# Substitutions in a nanobody designed against ribonuclease VapC

The target was ribonuclease VapC from Microthrix: MSKRMLVDTHALLWWFTDPDLLSEPAARAMVDADGLLISPISFWEVATLVTKGRIELDRPTATWANDVLAQEATEEAPLTPAIAVAAGELPEFPGDPVDRVLVATAQSLGVPLLTKDDRICSWATEHRRINCIW

The starting nanobody, numbered sequentially along its chain, was: EVQLVESGGGLVQPGGSLRLSCAASGYTVSDNRSGWYRQAPGKGREFVAAIFHLGIISYADSVKGRFTISRDNSKNTVYLQMNSLRAEDTAVYYCAAGLRHRPGTYYWGQGTQVTVSS

Computed backbone of the complex, before any changes:
């Protein structure tokens, strides 16, 4: 089976800055992946961080997003009305709206979500919705 | 073999400017982390600035707005433009590299002295 996974925004940023901040299993999974899927919502989150001065890029954020998607084994995940509705309908979900979209996206694609957030991973196990990697 | 060679240090008056260079070999600057650290006498090394894969940039709060890190991928060289220098910027400045395929390992240059006379 192809090893494709959806990467959350923190893991995406750590992958390009300091992979030592990833857990050993997460880093190994990303190295071995056949496809690293990136949601458009993660690019929205990065743009927000840049606007707030929390991170800086040496290029416009839209250019940076395109450069991320041009990396080997990296592709854009879809963000459809069905995914958006599913994100809103997640029961008893502990995360913020970005987290909801990421979980619903991973669920729709049948791929694991790479995330450090223990609350999301506990929720995913309890509700048997998606697998987490960390 | 990874090698990092700093240059451009010197003596400068407060409010002045210097540009440090770090010529890198043994790895591709654009694909990896490069950064600047500094060490004043009797103190530990402190982070100054980093530029990462795909151009993500970070600065220490004490230098933000005054220092600019950049790189020239065609020359495999990293720069630190230091403006509005202060006495507390006096230190040995070290170029550092972290390779994506060797996590947890940092490579260091020999350092270049920056002295801001007060």
């Amino acid at each position: 089976m192809s090893k494709r996974m959806l990467v959350d925004t923190h893991a995406l940023l750590w992958w390009f800055t300091d992979p030592d901040l990833l857990s050993e299993p997460a880093a190994r999974a990303m190295v071995d992946a056949d496809g690293l899927l990136i949601s458009p919502i993660s690019f929205w989150e990065v743009a927000t961080l840049v606007t707030k001065g929390r991170i800086e890029l040496d290029r416009p954020t839209a250019t940076w997003a395109n450069d991320v998607l041009a990396q080997e084994a990296t592709e854009e995940a879809p963000l459809t009305p069905a995914i958006a509705v599913a994100a809103g309908e997640l029961p008893e979900f502990p995360g913020d709206p970005v987290d909801r979209v990421l979980v619903a996206t991973a669920q729709s694609l049948g791929v694991p979500l790479l995330t450090k957030d223990d609350r999301i991973c506990s929720w995913a196990t309890e509700h048997r919705r998606i697998n987490c990697i960390w | 073999e990874v090698q990092l060679v700093e240059s451009g240090g010197g003596l400068v008056q407060p409010g002045g400017s210097l540009r440090l260079s770090c010529a890198a070999s043994g790895y591709t600057v654009s694909d990896n982390r490069s950064g600047w650290y500094r060490q004043a006498p009797g103190k530990g090394r402190e982070f100054v600035a980093a530029i990462f894969h795909l151009g993500i940039i970070s600065y220490a709060d004490s230098v933000k707005g005054r220092f600019t890190i950049s790189r020239d991928n065609s020359k495999n060289t990293v720069y630190l433009q230091m403006n509005s220098l202060r006495a507390e910027d006096t230190a040995v400045y070290y170029c550092a590299a972290g390779l994506r395929h060797r996590p947890g390992t940092y490579y260091w240059g020999q350092g270049t002295q920056v002295t801001v006379s007060s």

All structures and effects on binding described here were computed, not measured, and reflect how a predictive model judged each interface.

## Round 1: R33E

R33E was predicted to leave the stability of the complex essentially unchanged. In the binder's CDR1, Arg33 had formed a salt bridge with target Asp18, whereas Glu33 only grazed target Thr17. Either that bridge mattered little, or a new one between binder Arg71 and target Asp58 compensated. The starting design remained the incumbent.

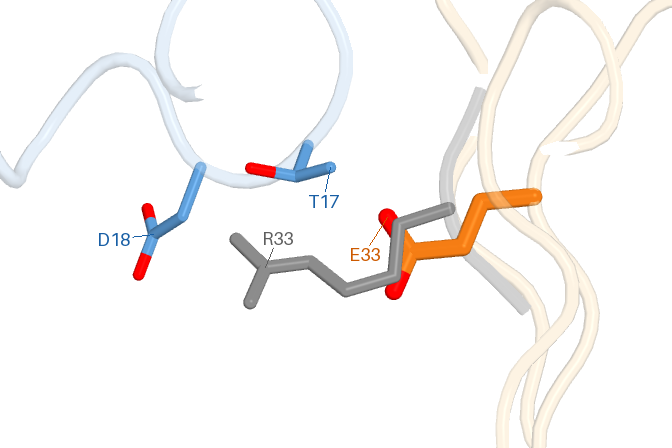
R33E near target Thr17 and Asp18, with the old side chain in gray, the new one in orange and target residues in blue. Dashes in these pictures mark polar contacts in a single prediction; a bond that most other predictions lack is treated as absent in the text.

## Round 2: R33S + L54N + Y59R

Together, R33S + L54N + Y59R were predicted to destabilize the complex severely, and were discarded. No reliable binding mode emerged. In CDR2, Leu54 had nestled against target Phe16, Asp67, Val68 and Gln71, while Tyr59 had only brushed target Glu56. Since losing Arg33 had been tolerated, placing polar asparagine against a partly hydrophobic patch was a plausible, though unproven, cause.

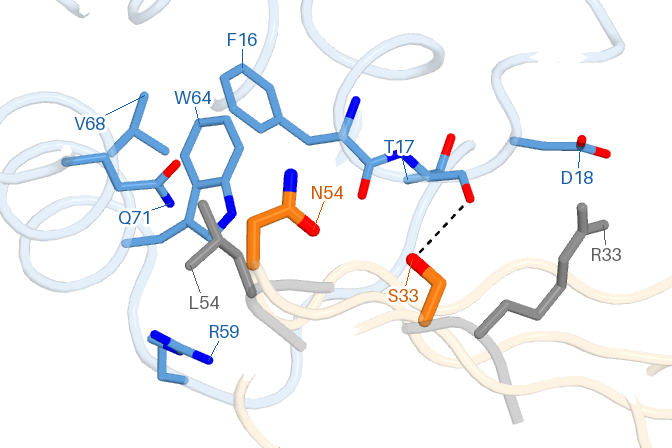
L54N and R33S, with target Phe16, Thr17, Asp18, Arg59, Trp64, Val68 and Gln71.

## Round 3: F52L

F52L was predicted to destabilize the complex greatly and was rejected. Phe52 in CDR2 had rested on target Thr17, and with leucine the nanobody could not be placed with confidence. Hydrophobicity alone was apparently insufficient, suggesting a need for the broad, flat ring.

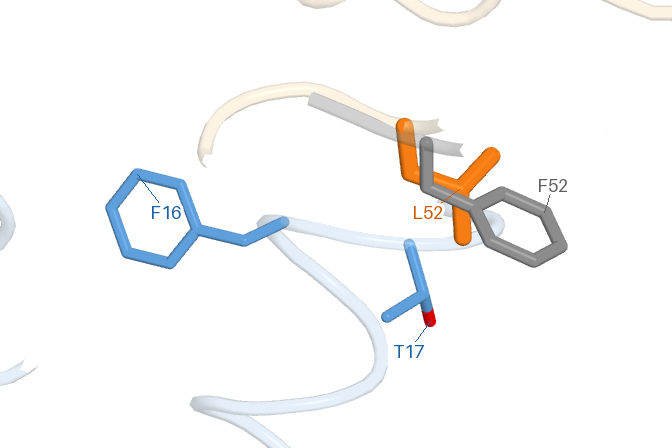
F52L beside target Phe16 and Thr17.

## Round 4: F52Y + Y59L

The pair F52Y + Y59L was predicted to stabilize the complex and became the incumbent. Tyr52 kept an aromatic ring on target Thr17, and Leu59, like its predecessor, scarcely reached target Glu56. Binder Arg33 gained a hydrogen bond to the Thr17 backbone. The benefit could not be assigned to either substitution alone.

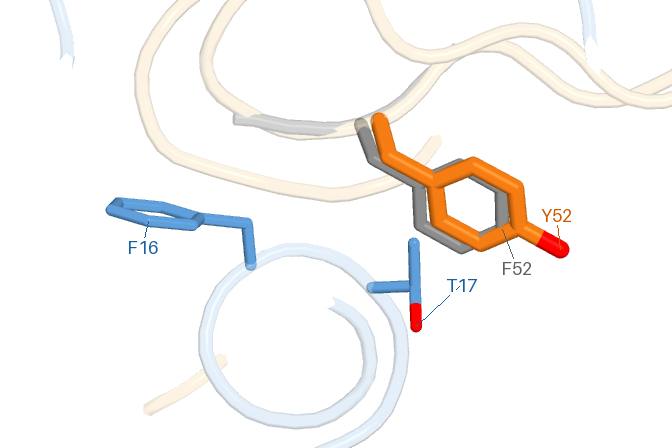
F52Y with target Phe16 and Thr17.

## Round 5: L54M + R102S

With L54M + R102S, predicted stability stayed about level, so the incumbent stood. Methionine, also hydrophobic, preserved leucine's packing and its backbone hydrogen bonds to target Arg59 and Trp64. In CDR3, Arg102 had lacked a steady partner, and Ser102 only skimmed target Asp20. Added packing elsewhere, on target Phe16, Pro19 and Asp20, brought no evident benefit.

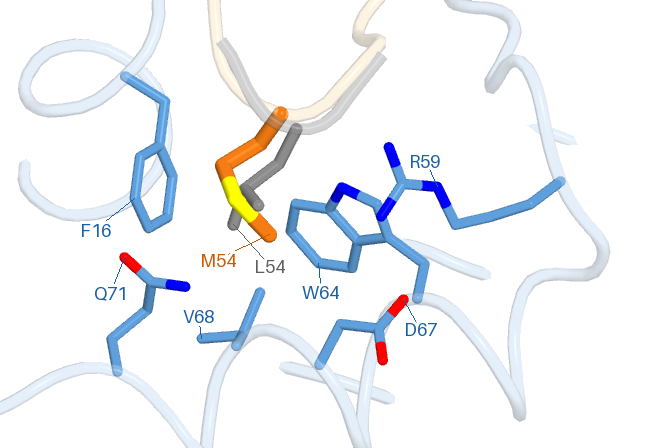
L54M among target Phe16, Arg59, Trp64, Asp67, Val68 and Gln71.

## Round 6: L54M

On its own, L54M was predicted neither to stabilize nor to destabilize the complex appreciably, and it was not kept. Met54 retained leucine's contacts except with target Gln71, and binder Arg71 gained a salt bridge to target Asp58. The patch seemed to accept either nonpolar side chain.

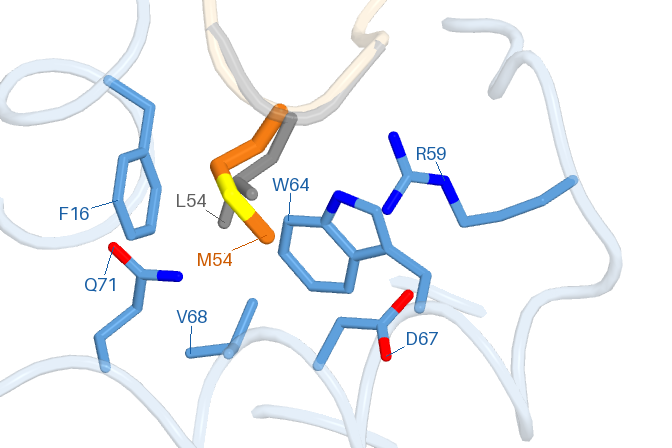
L54M facing target Phe16, Arg59, Trp64, Asp67, Val68 and Gln71.

## Round 7: I57K + T105R

The combination I57K + T105R was predicted to destabilize the complex and was dropped. Lys57 in CDR2 kept isoleucine's backbone hydrogen bond with target Glu56 and its packing on Glu56 and Asp58, but formed no salt bridge with either. Position 105 in CDR3 had no lasting contact before or after. The contacts did not explain the loss.

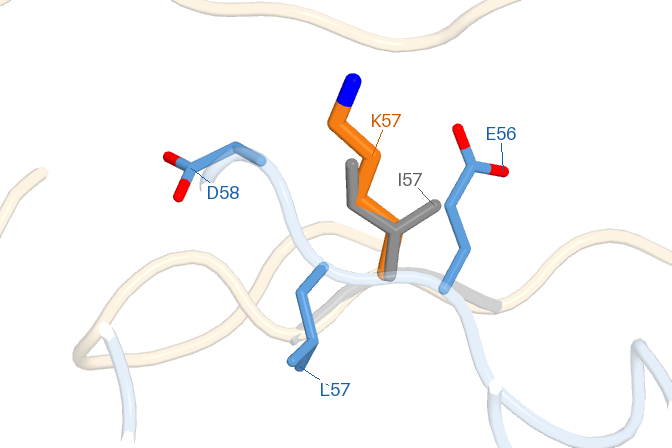
I57K alongside target Glu56, Leu57 and Asp58.

## Round 8: Y52K

A large destabilization was predicted for Y52K, which was rejected. Replacing the ring on target Thr17 with a flexible, charged chain left no dependable bound arrangement. As with leucine, the likely problem was the missing aromatic surface.

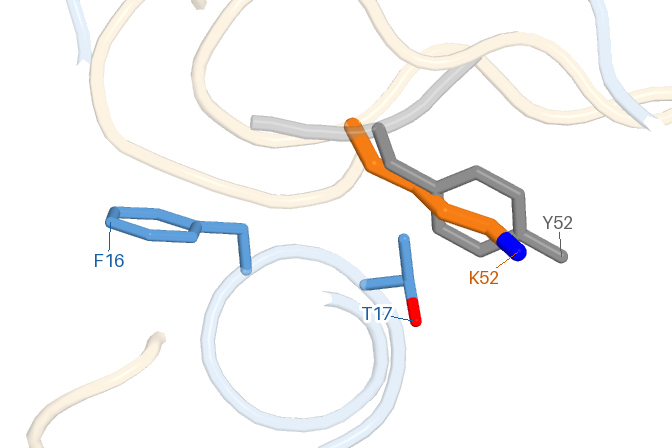
Y52K next to target Phe16 and Thr17.

## Round 9: D31T + S58L

D31T + S58L made little difference to predicted stability, and the incumbent was retained. Position 31 in CDR1 had no steady target contact with either residue. In CDR2, Leu58 reached target Ile55, which serine had not engaged, but this hydrophobic pairing gave no net gain here.

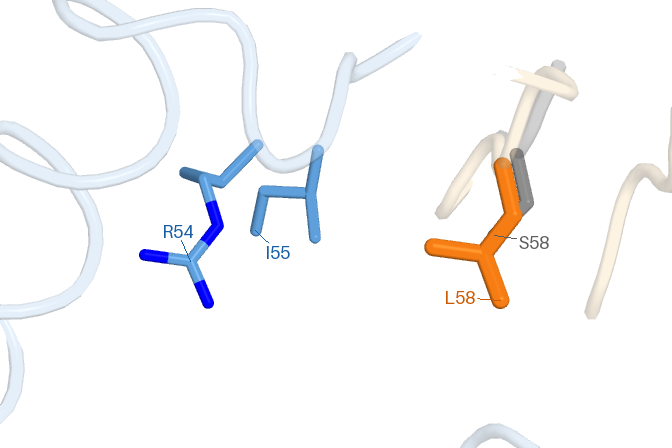
S58L near target Arg54 and Ile55.

## Round 10: Y52G + L54M + I56T

The triple substitution Y52G + L54M + I56T was predicted to destabilize the complex sharply and was set aside. No credible binding mode remained. Glycine removed the ring from target Thr17, while smaller, more polar threonine replaced Ile56, which had lain against target Thr17, Leu57 and Trp64. Met54 had been tolerated alone, so suspicion fell on the other two, although their effects could not be separated.

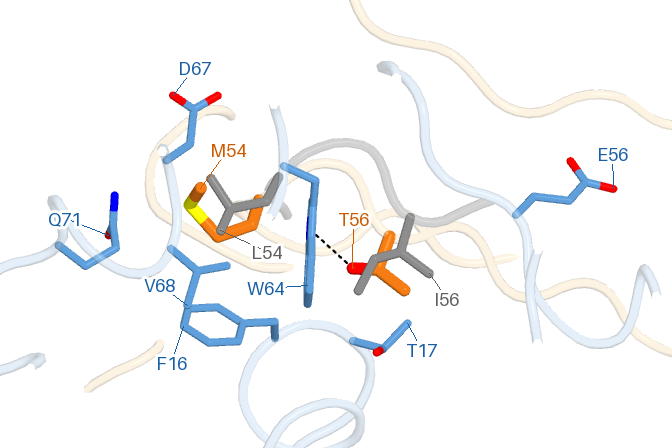
L54M and I56T, with target Phe16, Thr17, Glu56, Trp64, Asp67, Val68 and Gln71.

## Round 11: H53M

H53M was predicted to stabilize the complex and was carried forward as the new incumbent. Like histidine, Met53 in CDR2 packed against target Phe16 and shared a backbone hydrogen bond with it. Its flexible, nonpolar side chain may have suited the phenyl ring better. Elsewhere, binder Arg100 gained packing on target Pro19, and binder Arg33 lost its hydrogen bond to Thr17.

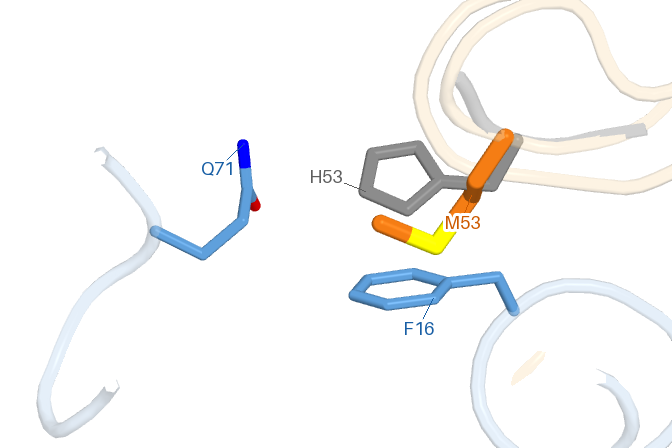
H53M with target Phe16 and Gln71.

## Round 12: R33E + S34N

For R33E + S34N, the prediction was no appreciable change in stability, and neither was adopted. Glu33 gave up arginine's packing and salt bridge with target Asp18, making only glancing contact with Thr17. Neighboring position 34 stayed without a steady partner. The Asp18 bridge again looked dispensable.

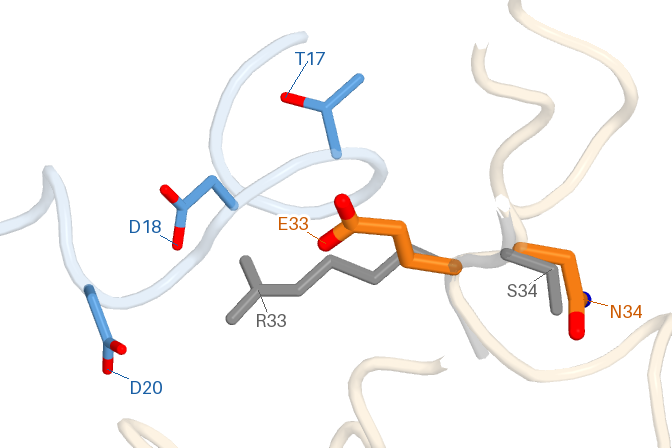
R33E and S34N near target Thr17, Asp18 and Asp20.

## Round 13: L54M + H101S

L54M + H101S was predicted to be roughly neutral for the complex, leaving the incumbent in place. Met54 added packing on target Trp64 but lost the backbone hydrogen bond to target Arg59. Binder Ile56 traded target Leu57 for Phe16, and binder Arg100 lost its packing on target Trp15. These changes may have offset one another. Neither residue at CDR3 position 101 engaged the target consistently.

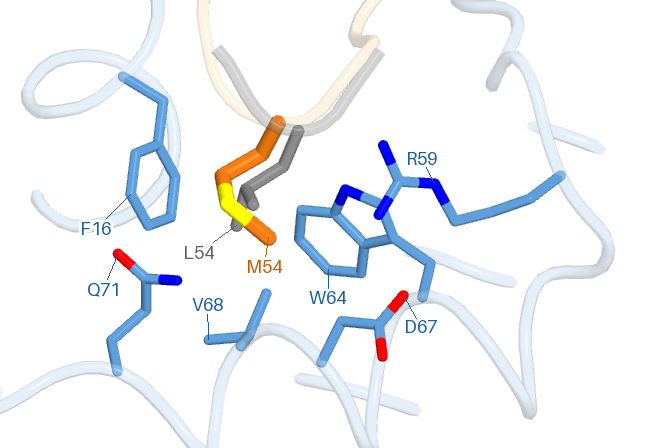
L54M surrounded by target Phe16, Arg59, Trp64, Asp67, Val68 and Gln71.

## Round 14: R33S + L54M + S58L

Combined, R33S + L54M + S58L were predicted to stabilize the complex, and this design became the incumbent. Ser33 relinquished the contacts with target Asp18, Met54 added packing on target Trp64 while losing the bond to target Arg59, and Leu58 settled against target Ile55. Binder Ile56 again shifted from target Leu57 to Phe16, while Met53 lost its backbone bond to Phe16 and Arg100 left target Pro19. Broader hydrophobic packing may have outweighed these losses, but Met54 and Leu58 had each appeared in neutral designs, so no single substitution could be credited.

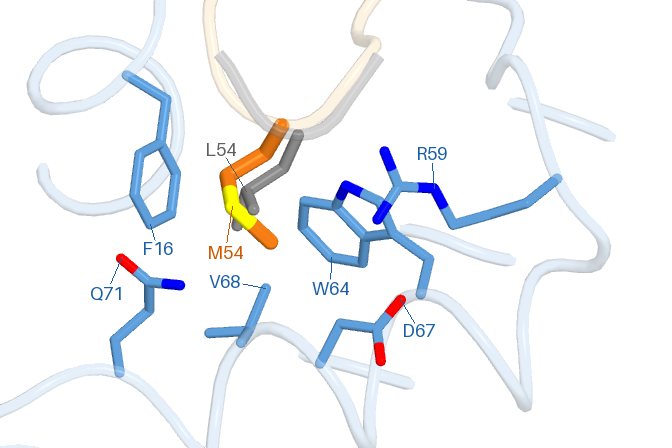
L54M set against target Phe16, Arg59, Trp64, Asp67, Val68 and Gln71.

## Round 15: I57L + L58S

I57L + L58S was predicted to destabilize the complex and was not kept. Binder Leu57 preserved isoleucine's contacts and also touched the target's own Leu57, but Ser58 no longer reached target Ile55. Framework Lys64 lost a hydrogen bond to the backbone of target Gly53, while binder Ser33 and Met53 gained bonds to the backbones of target Thr17 and Phe16. The loss could have reflected the missing Ile55 packing or the removal of beta-branched isoleucine, which favors an extended backbone.

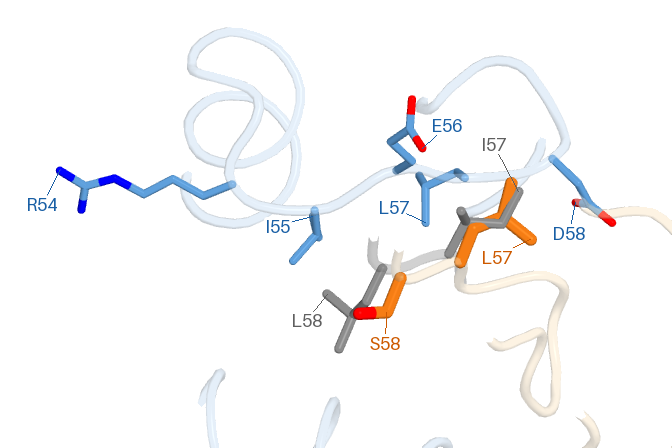
I57L and L58S along target Arg54, Ile55, Glu56, Leu57 and Asp58.

## The resulting design and what the target favors

The best design came from round 14 and carried R33S + F52Y + H53M + L54M + S58L + Y59L. Its interface was modelled with confidence, and the substitutions together were predicted to stabilize the complex greatly relative to the start.

Its sequence was: EVQLVESGGGLVQPGGSLRLSCAASGYTVSDNSSGWYRQAPGKGREFVAAIYMMGIILLADSVKGRFTISRDNSKNTVYLQMNSLRAEDTAVYYCAAGLRHRPGTYYWGQGTQVTVSS

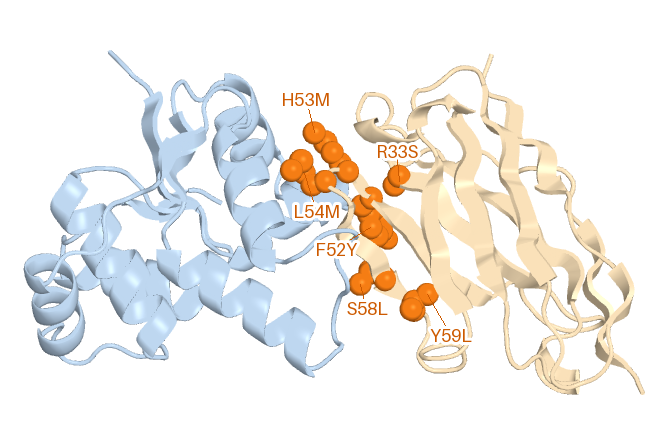
The whole final complex, with the target in pale blue, the binder in pale orange and side chains that differ from the start as orange spheres.

The predictions favored an interface carried by CDR2. Against the target's helices, they favored an aromatic ring at binder position 52 on Thr17, methionine at 53 on Phe16, and leucine or methionine at 54 in the patch around Phe16, Trp64 and Val68. Binder Ile56 packed against both helical segments.

Along the target's loop, binder Gly55 and Ile57 made backbone hydrogen bonds with Asp58 and Glu56, and binder Leu58 covered Ile55. Binder Lys64, Arg100 and Gly104 added hydrogen bonds to target Gly53, Trp15 and Asp20, respectively, whereas the salt bridge from position 33 proved unnecessary in the models.

The predictions argued most clearly against losing the ring at 52. Polar residues at 54 or 56 and replacements for Ile57 were also disfavored, although these appeared only alongside other substitutions. Overall, they favored well-fitted nonpolar side chains and backbone pairing over added charge.